# Designing a nanobody against pyocin activator protein PrtN

Target, PrtN: MNSALQLSTSDYLFMRYRSTTVKLDDVVKDYYPHLSKLKMLEKARNQDFPFSCFRLDKSQKAPYFVHVKDLANVLDQQYKYAVQDHVTLHQ

Starting nanobody, numbered sequentially: QVQLQESGGGLVQAGGSLRLSCAASGIDSDVDMAAWYRQTPGKQRERIAIITLAGIKFYVDSVKGRFTISRDDAKNTMYLQMNSLIPEDTAVYYCNLIKLRRNSGTDFWGRGTQVTVSS

Co-folded model of the target and the binder:
Amino acid sequence: MNSALQLSTSDYLFMRYRSTTVKLDDVVKDYYPHLSKLKMLEKARNQDFPFSCFRLDKSQKAPYFVHVKDLANVLDQQYKYAVQDHVTLHQ
Amino acid sequence: QVQLQESGGGLVQAGGSLRLSCAASGIDSDVDMAAWYRQTPGKQRERIAIITLAGIKFYVDSVKGRFTISRDDAKNTMYLQMNSLIPEDTAVYYCNLIKLRRNSGTDFWGRGTQVTVSS
Repeated sequence: MNSALQLSTSDYLFMRYRSTTVKLDDVVKDYYPHLSKLKMLEKARNQDFPFSCFRLDKSQKAPYFVHVKDLANVLDQQYKYAVQDHVTLHQ
Repeated sequence: QVQLQESGGGLVQAGGSLRLSCAASGIDSDVDMAAWYRQTPGKQRERIAIITLAGIKFYVDSVKGRFTISRDDAKNTMYLQMNSLIPEDTAVYYCNLIKLRRNSGTDFWGRGTQVTVSS
């Protein structure tokens, strides 16, 4: 194996989206397919996604964007949760 | 406020199947992960299945190949299809929804549904 080539989650997302910055619409289409456009915008304004959403323009019509690194961190955290034993102390 | 209700439990003979449902109410936003747990008396609650935001599914070895976690986004409902049931699957089953926020997260739990597998 060539040890100089190691693909991270953000590398895979970069290959999927062909950019370091991705429209929130595209992220939601892939990962939150149940959200309507209206709900998506509401969540973005309220900072209710686990990743940062930002606009490149102050216009209220400007699309929101997500940095691929931030999305990758969210996916990695979910993977970490998924492989851990979850022990609750509920009686 | 989010409320979860499990359903579909009951008594079934070994080798049988059940489909558990977890209906969520009071959700005004998405959830990021969903899981099923089970608990037998005197033991700690065990996570047996989880589905991530990307749709990747993980199972403990004891249920792998027999149980399937899924979501129906149109009905806002999570499912656990349980096939080839054995008496050791007898437990109270709980659904768990996880909502992540930047720098924090919140768990929501159902009240549980009893599954009893008779030999």

All structures and binding effects described here are computed predictions, not measurements.

## 1. I50V

In the nanobody's CDR2, I50 packs against the target's A82. What happens when it becomes valine?

Prediction: Binding is weaker, and the starting design remains the parent sequence. The variant has no reliable pose; valine may be too short to cover A82.

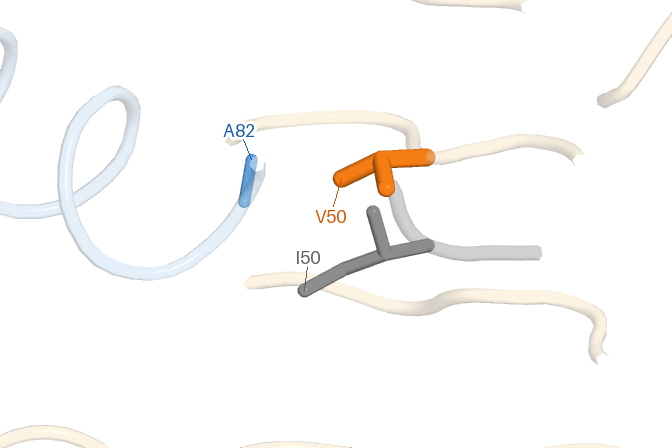
I50V beside the target's A82, with the old side chain gray, the new one orange and target residues blue. Each close-up shows one of several predicted models, with close polar atoms joined by dashes; a bond that most other predictions lack is treated as absent in the text.

## 2. D32T

D32 in CDR1 hydrogen-bonds to the target's Y32, touches P50 and bonds through its backbone to Q78. Does threonine suit this spot?

Prediction: The change impairs binding and leaves the pose uncertain. Threonine probably cannot reproduce the carboxylate's hydrogen bond.

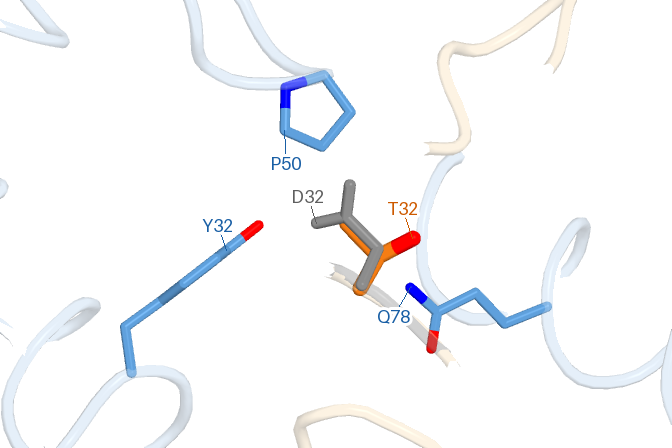
D32T laid onto the parent sequence's pose, with the target's Y32, P50 and Q78.

## 3. I50S

How does a small, polar serine compare with I50 against the target's A82?

Prediction: Binding diminishes, with no dependable pose. Serine likely offers too little nonpolar surface to alanine's methyl group.

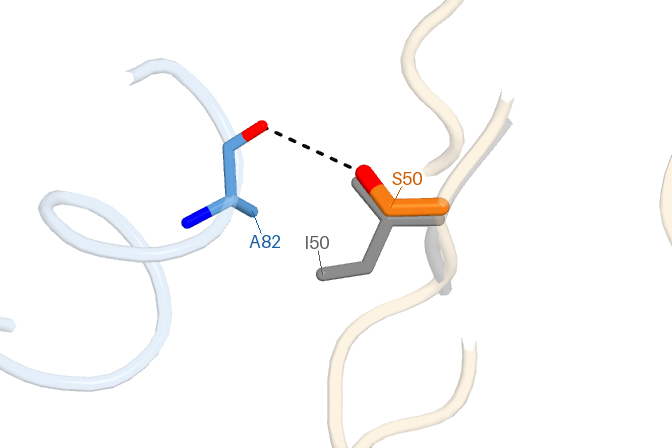
I50S beside the target's A82.

## 4. F58W

F58 in CDR2 rests on the target's Y79, A82 and V83. What does tryptophan do here?

Prediction: It is harmful, and the complex cannot be modelled with confidence. The larger ring may fit this hydrophobic helix surface poorly.

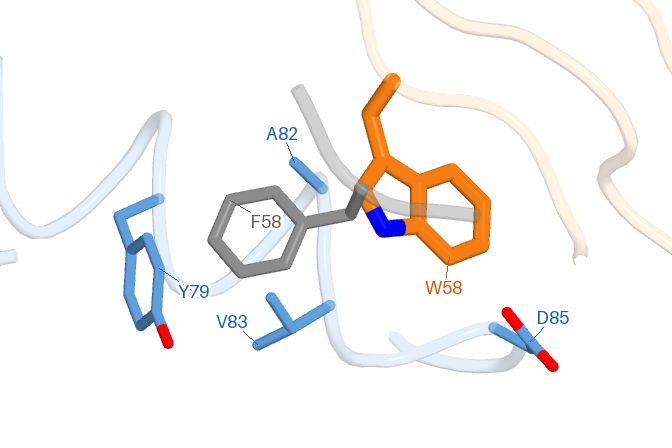
F58W with the target's Y79, A82, V83 and D85.

## 5. D28Y/L100G

D28 in CDR1 grazes the target's K39, while L100 in CDR3 packs against Q78. How do tyrosine and glycine fare together?

Prediction: The pair weakens binding, and no clear pose emerges. Losing either the charge near K39 or leucine's packing could be responsible.

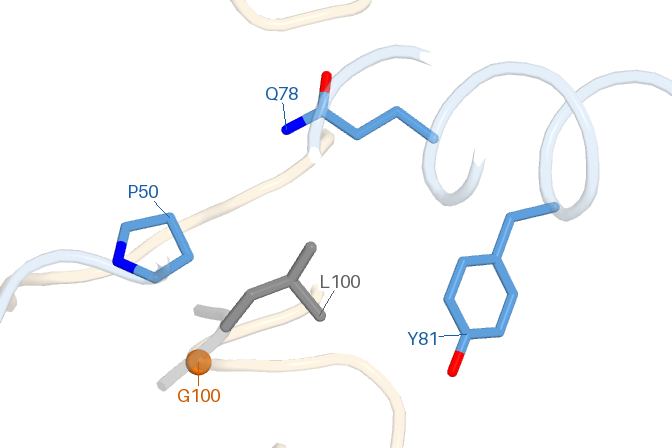
L100G laid onto the parent sequence's pose, with the target's P50, Q78 and Y81.

## 6. I50F

What if an aromatic ring replaces I50 against the target's A82?

Prediction: Binding is impaired and the pose unresolved. With valine, serine and phenylalanine all falling short, this position seems to need isoleucine's size and shape as well as its hydrophobicity.

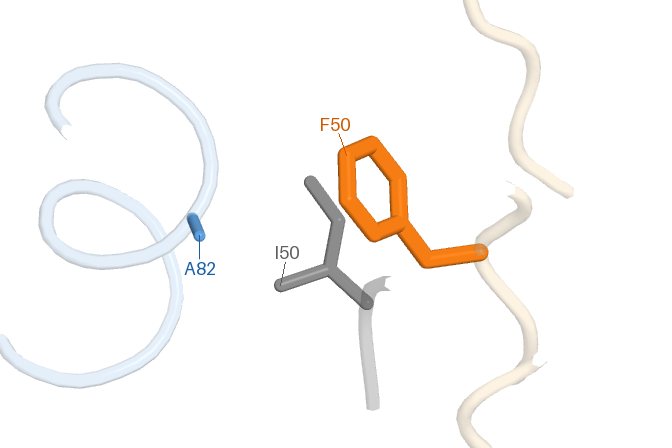
I50F beside the target's A82.

## 7. D107N

D107 in CDR3 has no lasting contact with the target. What follows from swapping its acid for an amide?

Prediction: Binding is much stronger, and this variant becomes the parent sequence. N107 has no lasting contact either, and the nanobody's L53 stops packing against the target's Q78, so contacts do not explain the gain. Removing the charge might favor a suitable CDR3 shape.

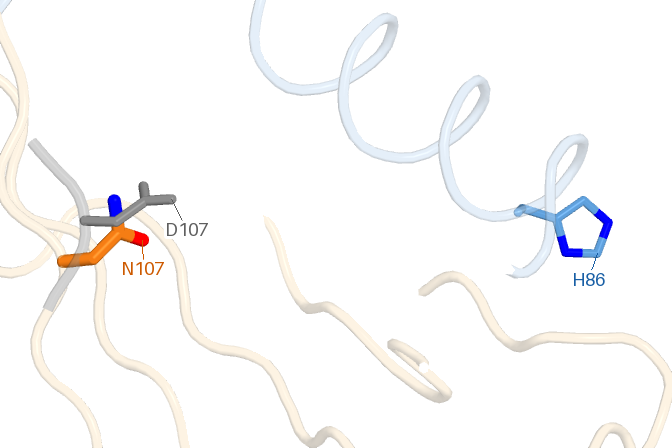
D107N with the target's H86.

## 8. D32Y

The nanobody's D32 now both hydrogen-bonds to and leans on the target's Y32. How does tyrosine perform in its place?

Prediction: Binding drops sharply, with no trustworthy pose. Taken with D32T, this suggests that the site prefers a compact carboxylate to a hydroxyl-bearing side chain.

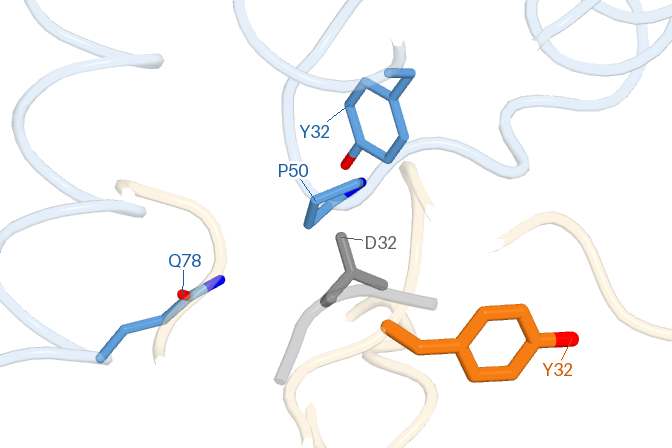
D32Y laid onto the parent sequence's pose, with the target's Y32, P50 and Q78.

## 9. D30W/R101F

D30 in CDR1 forms a salt bridge with the target's K43, and R101 in CDR3 forms one with D48. What happens when both turn aromatic?

Prediction: The pair is very harmful. W30 only brushes the target's Y32, and F101 touches D48 without pairing charges. The lost salt bridges are a likely cause, though their shares cannot be separated.

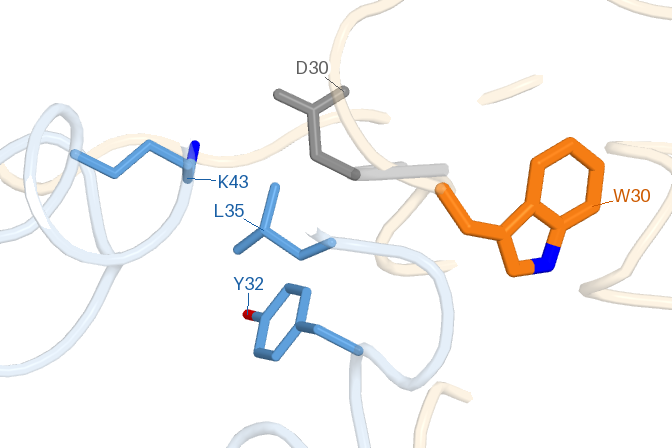
D30W with the target's Y32, L35 and K43.

## 10. R102K/G105R

In CDR3, R102 hydrogen-bonds to the target's S52 and pairs backbones with F49, while G105 makes no persistent contact. What do lysine and arginine bring?

Prediction: Binding improves, and both changes join the parent sequence. K102 keeps the S52 bond but not the backbone pairing, and R105 lies against the target's Y81. The nanobody's R101 gains contact with F49 and a bond to D48's backbone, though it nears the like-charged K43. The added packing may explain the gain, but neither change is tested alone.

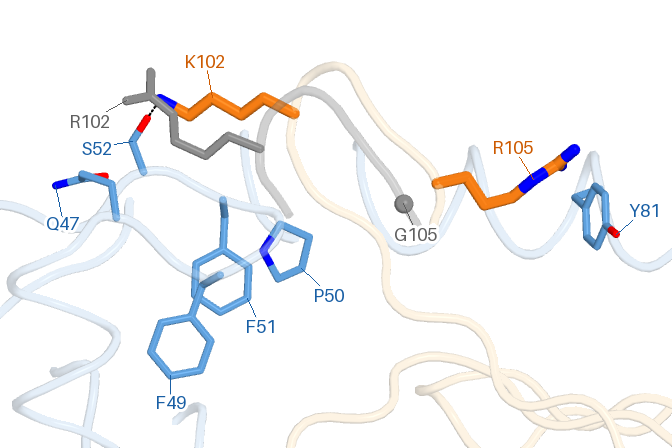
R102K/G105R with target residues including F49, S52 and Y81.

## 11. A54G

A54 in CDR2 lightly touches the target's Y31, L75 and Q78. What does removing its methyl group do?

Prediction: Binding is weaker. G54 still skims Y31 and L75. The nanobody's L100 gains packing on P50, but R101 loses its F49 contact and its bond to D48's backbone. Glycine may loosen the loop and shift the fit.

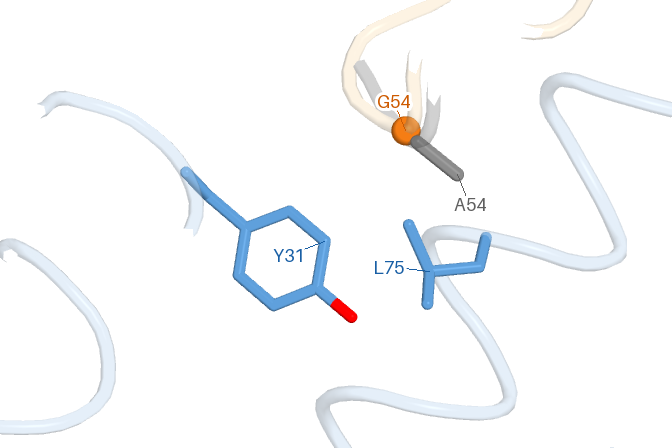
A54G with the target's Y31 and L75.

## 12. D30S/L100P

The nanobody's D30 touches the target's Y32 and pairs with K43, close to the like-charged D48; L100 sits against Q78. How do serine and proline compare?

Prediction: Together they greatly diminish binding, leaving no credible pose. Serine cannot form the salt bridge and proline restricts the backbone; either could be the cause.

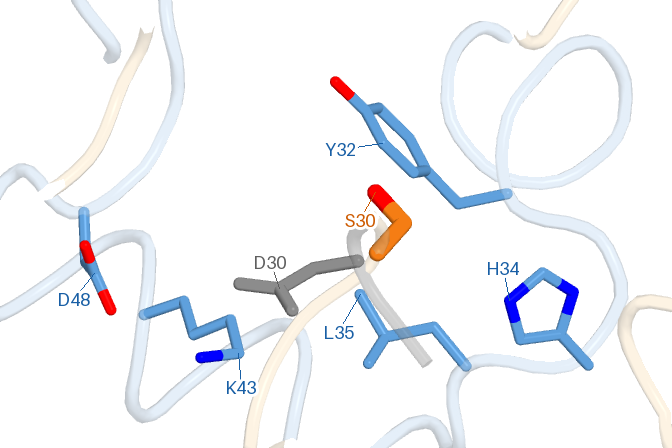
D30S laid onto the parent sequence's pose, with target residues including Y32, K43 and D48.

## 13. S29V/T52S

S29 in CDR1 contacts the target's H34, and T52 in CDR2 packs against Q78. What comes of valine and serine here?

Prediction: Binding is far weaker. V29 has no stable contact, S52 hardly reaches Q78, and the nanobody's D30 loses its salt bridge to K43. Both loops seem to lose grip, but neither change can be singled out.

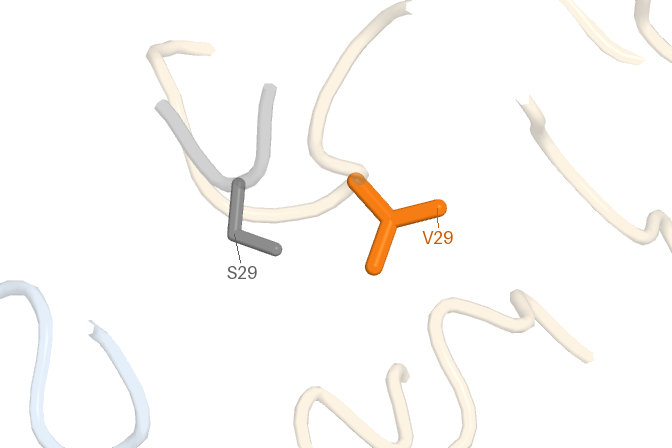
S29V, with the old binder laid onto the new pose and no target residue close enough to draw.

## 14. L100Q

The nanobody's L100 lies against the target's Q78. What is the effect of a polar glutamine there?

Prediction: It severely impairs binding, and the pose becomes unreliable. This isolated change suggests a need for leucine's nonpolar bulk, consistent with the paired glycine and proline variants.

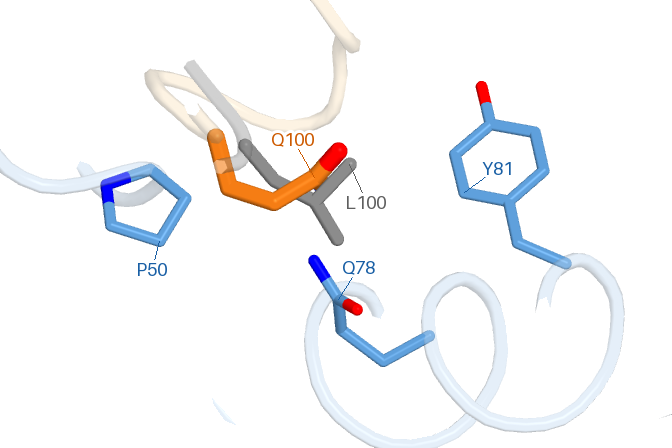
L100Q with the target's P50, Q78 and Y81.

## 15. L53F

L53 in CDR2 nestles against the target's Y31, Y32 and L75, and its backbone hydrogen-bonds to Q78. How does phenylalanine fit?

Prediction: Binding is much diminished. F53 keeps that packing and also touches V74 and Q78, while the nanobody's K102 gains a salt bridge to D70. However, the backbone bond disappears, as does T52's packing on Q78. The ring may push CDR2 out of position despite touching more of the target.

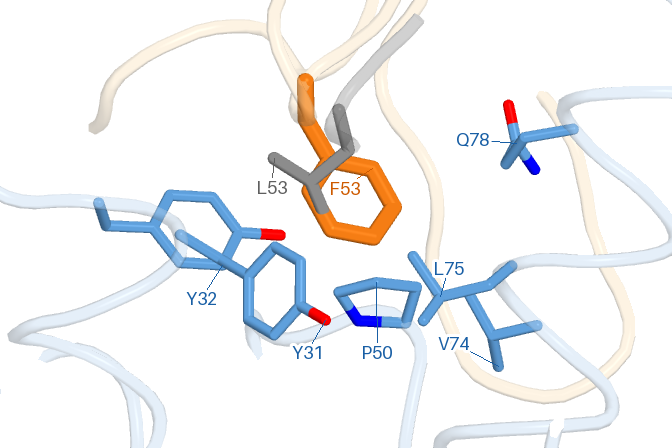
L53F with target residues including Y31, Y32, L75 and Q78.

## 16. T52I

The nanobody's T52 packs against the target's Q78. What happens with isoleucine, also branched but larger and nonpolar?

Prediction: The change boosts binding and is kept. I52 covers both Q78 and Y79, probably extending the hydrophobic patch. In the framework, Q44 gains contact with the target's L89, while R45 and R47 pair backbones with T88 and H86. R101 loses its bond to D48's backbone but sits farther from K43.

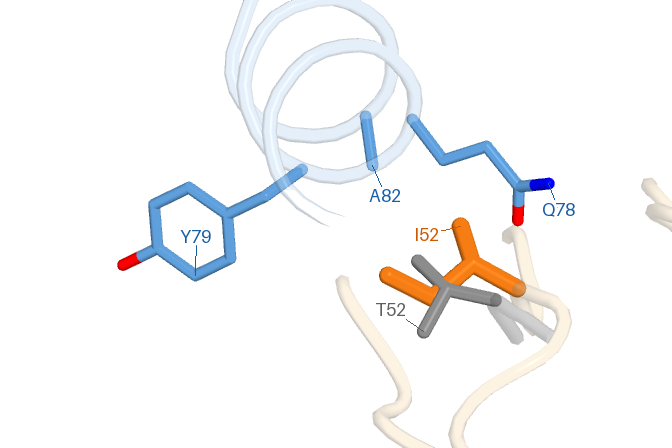
T52I with the target's Q78, Y79 and A82.

## What the predictions favor

The best design carries T52I/R102K/G105R/D107N. It has a confidently modelled interface and is predicted to bind far more strongly than the start.

Final nanobody: QVQLQESGGGLVQAGGSLRLSCAASGIDSDVDMAAWYRQTPGKQRERIAIIILAGIKFYVDSVKGRFTISRDDAKNTMYLQMNSLIPEDTAVYYCNLIKLRKNSRTNFWGRGTQVTVSS

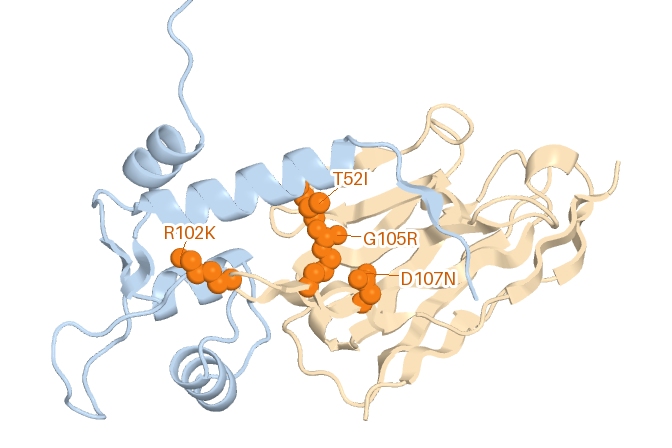
The final complex, with the target pale blue, the nanobody pale orange and changed side chains as orange spheres.

The predictions favor closely fitted nonpolar side chains along the target's Q78–V83 helix: the nanobody's I50, I52, F58 and L100. Beside them, L53 suits the target's Y31, Y32 and L75, and alanine is preferred to glycine at nanobody position 54.

Polar contacts surround this core. The nanobody's D32 hydrogen-bonds to the target's Y32, while D28, D30, R101 and K102 pair with K39, K43, D48 and D70, respectively, although these salt bridges are not tested individually. R105 rests on the target's Y81, and the framework pairs with the H86–T88 strand. Away from steady contact, nanobody position 107 favors neutral asparagine over aspartate.

The predictions argue against larger aromatics at nanobody positions 32, 50, 53 and 58, smaller residues at 50, a polar side chain at 100, and changes that give up the charge pairs.